# Tuning a nanobody against the ATP synthase epsilon chain

The target is the ATP synthase epsilon chain from Candidatus Curtissbacteria: MALHLQIITPEKIVFDDEVEQVGLPTTTGQITILEKHADLVTQIEPGEIFLEKNHRVARVAAGFGFARVGKDSVKVLVDLATPEEEIEEKKIEEAKRQAEEAIKQKHALSEEEYATAAANLQKALVQLKIKRRHRRV

The starting nanobody, numbered sequentially along its chain: EVQLVESGGGLVQPGGSLRLSCAASGYNFGFYSPGWYRQAPGKGREFVAAISSGGSTKYADSVKGRFTISRDNSKNTVYLQMNSLRAEDTAVYYCAASLLSYDDPDYWGQGTQVTVSS

Backbone model:
């Protein structure tokens, strides 16, 4: 019943299976894809990928990238994709601290260096929020 | 650290208009999607409107067609234009900023009172 979802980073394929639905964090907001969705290419910003497989929900922290949506498939290409259960909170707190420290050096940074630090901070904040979830089902 | 300060509330007649402003600060405000929420006396806080980083808008059914959320990135300010106001719109209106979803905001403003009364 199904939508074929691939979540891919430069290092590996993080998810490659059939799902009932997938939620994507796009620049136009969180969108939900079911089978028969119209074709779409969209930009992904750091946020939560939500997927439902076998009536169970899983969450993946996503970085920047894009997704291609077809009738029966979704391909997500992002620079970060970490399943919630693999997020190591202490490591991400350190990554957050390092990005914040880099941003404090803003007047010493090129625009490119500042953008990189800001991107890293945003990805860290997303991972921490996903790990620390407030949801109740 | 994101800080949000609302303004523009007040007393207005039914059918009237008000424009709320939310001044945002913090170098990382751009990571968040701003929105407006309200809390009427004796009720829980409810979602009113949100705007995504790409400019897409969402509204509660009770305000669609009457309220418009917008943003001015040059001023780091978010607006809620409220037209055709009704007594049931009376509430404290809060600006909020959400990293992941608008039903779970991360930062809140102090609120601004809107009263719609004859």
């Amino acid at each position: 019943m199904a939508l074929h979802l691939q979540i891919i980073t430069p290092e590996k394929i993080v998810f490659d299976d059939e799902v009932e639905q997938v939620g994507l964090p796009t620049t136009t907001g969180q969108i939900t894809i079911l089978e028969k969705h119209a074709d779409l290419v969209t930009q992904i910003e750091p946020g939560e990928i939500f997927l439902e497989k076998n009536h169970r929900v899983a969450r993946v922290a996503a970085g920047f990238g894009f997704a291609r949506v077809g009738k029966d498939s979704v391909k997500v290409l992002v620079d970060l994709a970490t399943p919630e259960e693999e997020i190591e909170e202490k490591k991400i707190e350190e990554a957050k601290r390092q990005a914040e420290e880099a941003i404090k050096q803003k007047h010493a940074l090129s625009e490119e260096e500042y953008a990189t630090a800001a991107a890293n901070l945003q990805k860290a904040l997303v991972q921490l929020k996903i790990k620390r979830r407030h949801r109740r089902v | 650290e994101v800080q949000l300060v609302e303004s523009g509330g007040g007393l207005v007649q039914p059918g009237g208009s008000l424009r709320l402003s939310c001044a945002a600060s913090g170098y990382n405000f751009g990571f968040y999607s701003p929105g407006w929420y309200r809390q009427a006396p004796g009720k829980g806080r409810e979602f009113v409107a949100a705007i995504s980083s790409g400019g897409s808008t969402k509204y509660a059914d009770s305000v669609k067609g009457r309220f418009t959320i917008s943003r001015d990135n040059s001023k780091n300010t978010v607006y809620l234009q409220m037209n055709s106001l009704r007594a049931e719109d009376t509430a404290v209106y809060y600006c909020a900023a959400s990293l992941l979803s608008y039903d779970d905001p991360d930062y809140w403003g102090q609120g601004t009172q809107v009263t719609v009364s004859s």

All structures and outcomes here are computed predictions, untested by experiment.

## Step 1

Is the L99D/L100E variant predicted to strengthen or weaken binding?

It is predicted to weaken it greatly. Both CDR3 leucines rest against target V126 and K129, with L99 also reaching L125 and L100 reaching G47. The variant has no reliable pose, probably because carboxylates suit this largely nonpolar surface poorly, though neither mutation can be blamed alone.

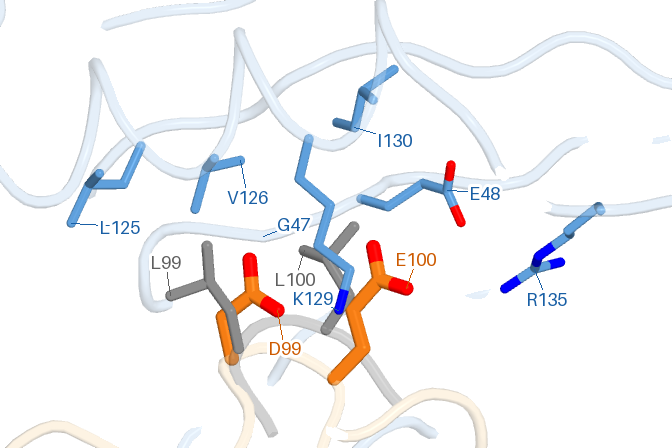
L99D and L100E are overlaid on the parent's pose near target L125, V126 and K129, with old side chains gray, new ones orange and target residues blue. Here and below, any dashes link polar atoms that lie close in one sampled model; some don't hold up in repeat predictions, and the text doesn't count them.

## Step 2

Would D104S strengthen the binder's grip?

No, the predicted grip is far weaker. In the parent, CDR3's D104 holds target K129 through a salt bridge and a hydrogen bond from its own backbone. Serine has no charge to offer the lysine, which may explain why the binder's placement becomes uncertain.

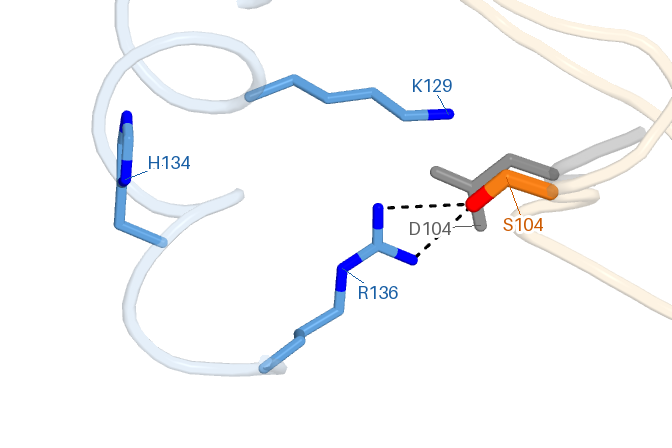
D104S is shown with target K129, H134 and R136.

## Step 3

Does Y27L give the target a stronger partner than the parent?

No, a much weaker one is predicted. Y27 in CDR1 lies against target I103 and L121, both helical residues. With leucine, no dependable complex emerges, suggesting that this patch needs the breadth of an aromatic ring as well as hydrophobicity.

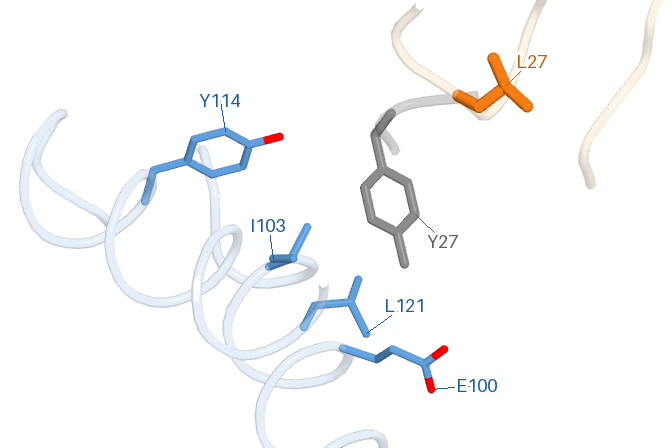
Y27L is overlaid on the parent's pose near target I103 and L121.

## Step 4

Are Y27R and D104F together expected to strengthen or weaken binding?

They are expected to weaken it sharply. Arginine puts a charge where the ring met target I103 and L121, while phenylalanine removes an acid paired with target K129. Either mismatch could account for the unsettled pose.

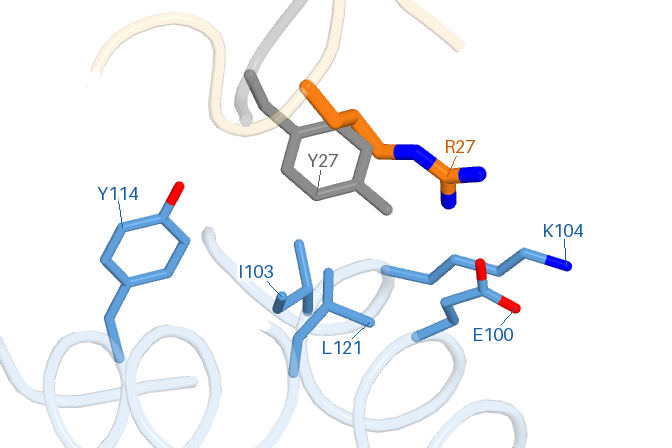
Y27R is overlaid on the parent's pose near target E100, I103 and L121.

## Step 5

Would L100Q tighten the binder's hold?

No, it loosens the modelled hold. The parent's leucine sits against target G47, V126 and K129, whereas the variant cannot be placed reliably. Even an uncharged polar group seems to suit this spot less well than a hydrocarbon.

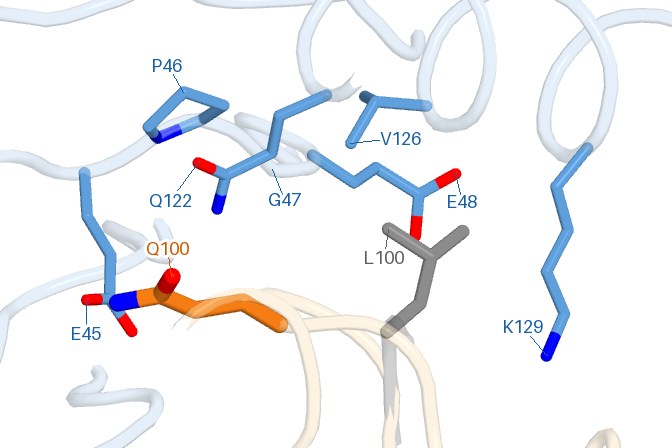
L100Q is overlaid on the parent's pose near target G47, V126 and K129.

## Step 6

Does Y32F make a stronger partner than the parent?

No, it makes a far weaker one in the prediction. Y32 in CDR1 only grazes target L125, yet removing its hydroxyl leaves no convincing pose. The contacts do not explain this.

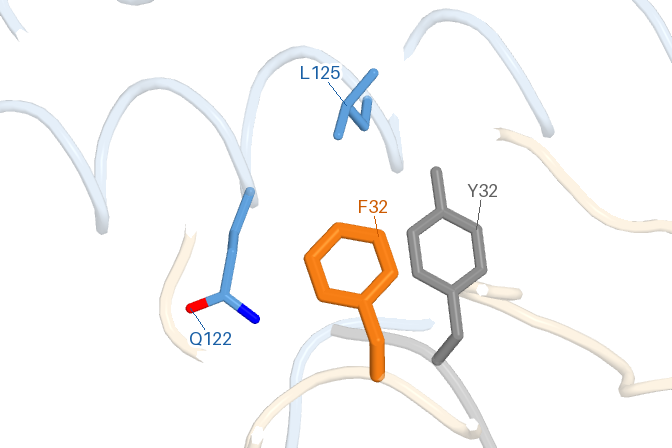
Y32F is shown with target Q122 and L125.

## Step 7

Is F31L with G54Q predicted to strengthen or weaken binding?

The pair is predicted to weaken it greatly. F31 in CDR1 covers target A118, L121, Q122 and L125, while G54 in CDR2 shares a backbone hydrogen bond with target T27. The variant's position is uncertain. Leucine may cover the helix less fully, or replacing glycine may strain CDR2.

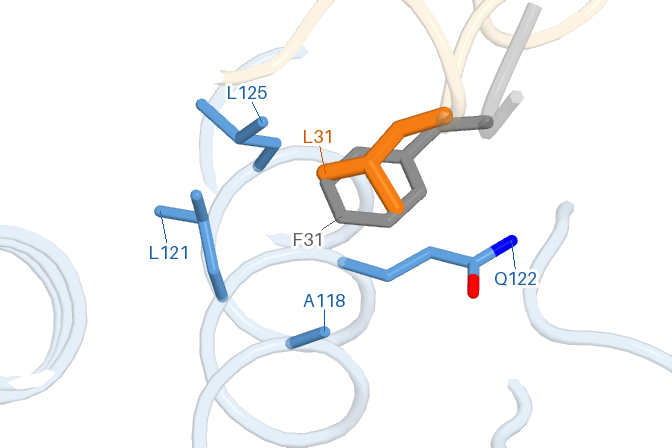
F31L is shown with target A118, L121, Q122 and L125.

## Step 8

Would N28M with D106E improve the grip?

No, the computed grip weakens. The parent's N28 in CDR1 just brushes target L125, and D106 in CDR3 forms a salt bridge with target K129. Glutamate keeps the charge but adds length, and methionine replaces a polar amide. Without a trustworthy pose, the cause stays open.

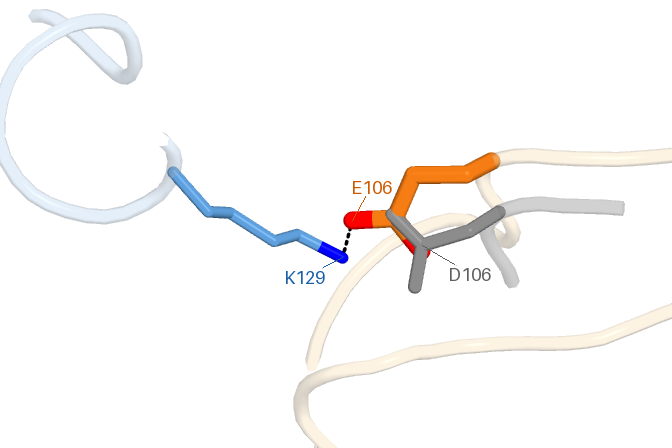
D106E is shown with target K129.

## Step 9

Does Y32W offer the target a stronger partner?

No, a much weaker one is expected. A larger ring replaces the tyrosine skimming target L125, and no clear docking results. Since phenylalanine also fares badly, tyrosine may support the binder's own loop shape in a way neither substitute can.

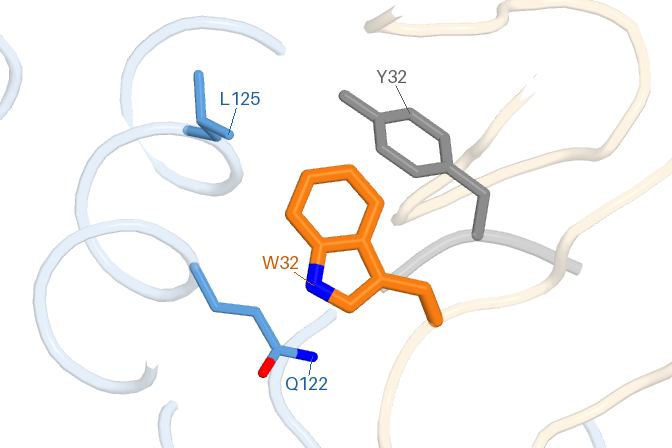
Y32W is shown with target Q122 and L125.

## Step 10

Do F31Y and D104Q together strengthen or weaken predicted binding?

They weaken predicted binding severely. Tyrosine adds a hydroxyl to the ring lying on target A118, L121, Q122 and L125, and glutamine removes a charge facing target K129. The pose becomes unreliable. Step 2 suggests the lost charge could be enough, so the effect of F31Y alone is unknown.

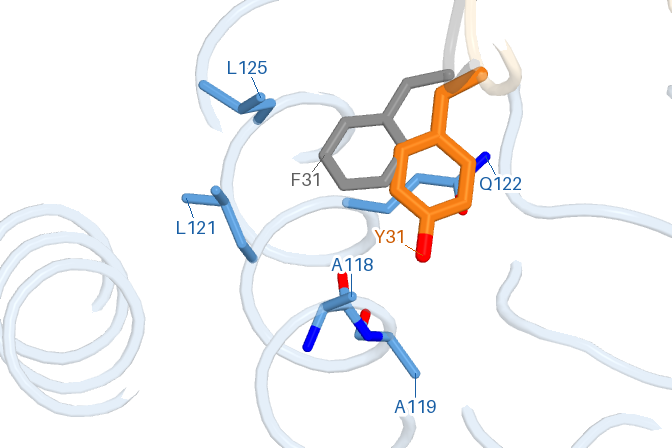
F31Y is overlaid on the parent's pose near target A118, L121, Q122 and L125.

## Step 11

Would S101V strengthen the binder's hold?

Yes, it strengthens predicted binding, and the variant becomes the parent. Neither residue at this CDR3 position touches the target consistently. Meanwhile, binder S52 loses its hydrogen bond to the target T27 backbone, and both S52 and S56 ease away from target T28. These contacts do not explain the gain, though branched valine might restrict CDR3 to a useful shape.

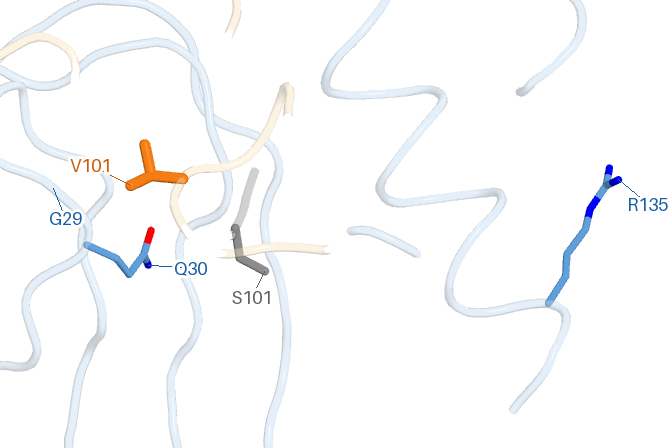
S101V is shown with target G29, Q30 and R135.

## Step 12

Does Y27W with Y102D give the target a stronger partner than the parent?

Yes, a stronger one is predicted, and both mutations carry forward. W27 keeps an aromatic face against target I103 and L121. In CDR3, Y102 has no lasting contact, whereas D102 meets target G29 and hydrogen-bonds to the Q30 backbone, a natural role for a carboxylate.

Binder V101 now also nestles against target P25 and G29 and forms a backbone-to-backbone hydrogen bond with P46. Closer seating of CDR3 plausibly helps, but the two mutations' contributions cannot be separated.

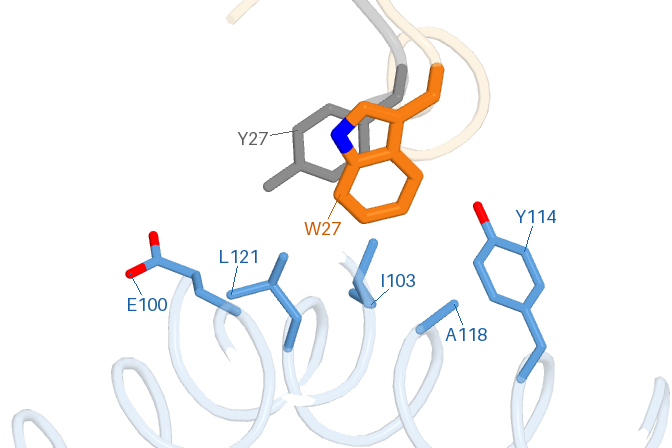
Y27W is shown with target I103, Y114 and L121.

## Step 13

Is F31L with S56Y expected to strengthen or weaken binding?

It is expected to weaken it greatly. The parent's F31 spans target A118, L121, Q122 and L125, while S56 in CDR2 hardly reaches target T27 and T28. The variant finds no settled position. As in step 7, losing the ring is a likely cause, although the bulky new tyrosine could also interfere.

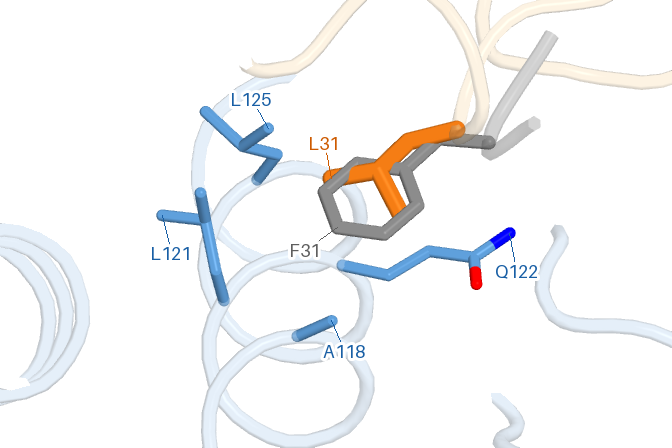
F31L is shown with target A118, L121, Q122 and L125.

## Step 14

Would S53H tighten the grip?

Yes, the modelled grip tightens, and H53 joins the parent. Serine at this CDR2 position hydrogen-bonds to target E45. Histidine bonds to E45 through its own backbone and also presses against target E45 and F64, while binder S52 gains packing against target T27. The ring probably fills space that serine leaves open.

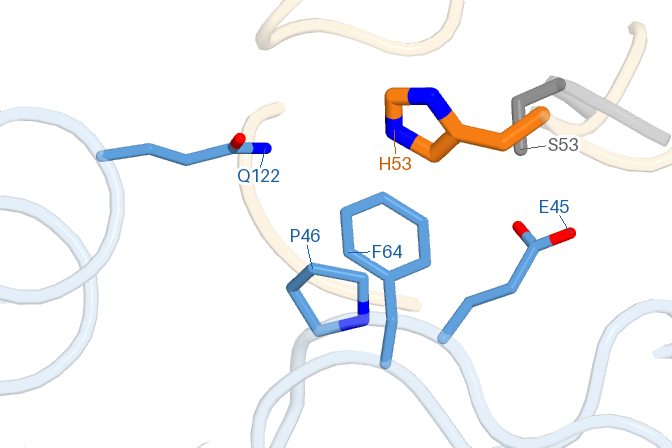
S53H is shown with target E45, P46 and F64.

## Step 15

Does S52I with D106E make a stronger partner than the parent?

No, a far weaker one is predicted. In the parent, S52 hydrogen-bonds to both the backbone and side chain of target T27. Isoleucine still touches T27 but loses those bonds. E106 retains the packing and salt bridge with target K129, so the missing hydroxyl is the likelier cause. However, D106E also appears in step 8's setback and cannot be cleared.

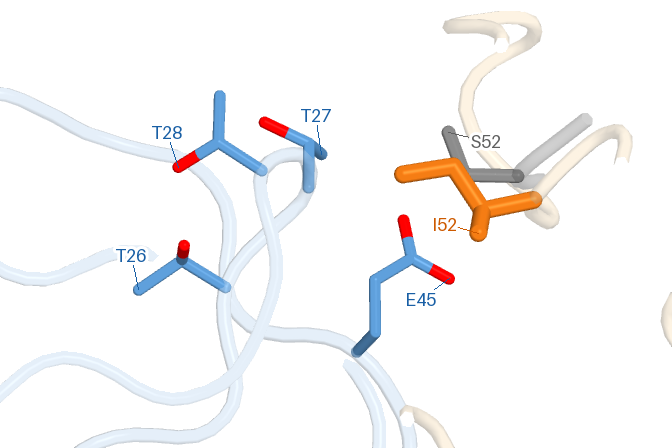
S52I is shown with target T26, T27, T28 and E45.

## What the target wants

The best design carries Y27W, S53H, S101V and Y102D. It has a confidently modelled interface and is predicted to bind far better than the starting nanobody.

Its sequence is: EVQLVESGGGLVQPGGSLRLSCAASGWNFGFYSPGWYRQAPGKGREFVAAISHGGSTKYADSVKGRFTISRDNSKNTVYLQMNSLRAEDTAVYYCAASLLVDDDPDYWGQGTQVTVSS

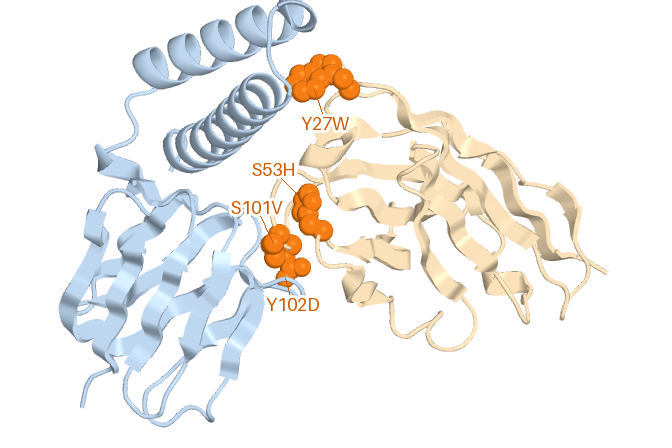
The final complex shows the target in pale blue and the binder in pale orange, with side chains that differ from the start as orange spheres.

The predictions favor nonpolar cover for the target's helices: aromatic rings at binder positions 27 and 31 against target I103 and the face from A118 to L125, and leucines at 99 and 100 around target V126. They also favor acids near the target's basic residues. In the final model, binder D103 pairs with target K129 and R133, D106 pairs with K129, and D104 bonds to K129 through its backbone.

Along the target's loops and strands, the favored binder has a small hydroxyl at 52 for target T27 and histidine at 53 for target E45 and F64. Its V101 and D102 add packing and hydrogen bonds to the backbone of target P46 and Q30.

The predictions argue against polar replacements for the CDR3 leucines, a nonaromatic residue at binder position 27, and neutralizing D104. Paired mutations also advise caution in replacing binder F31 or S52. Binder Y32 is best retained, since even a residue with little target contact can be costly to change.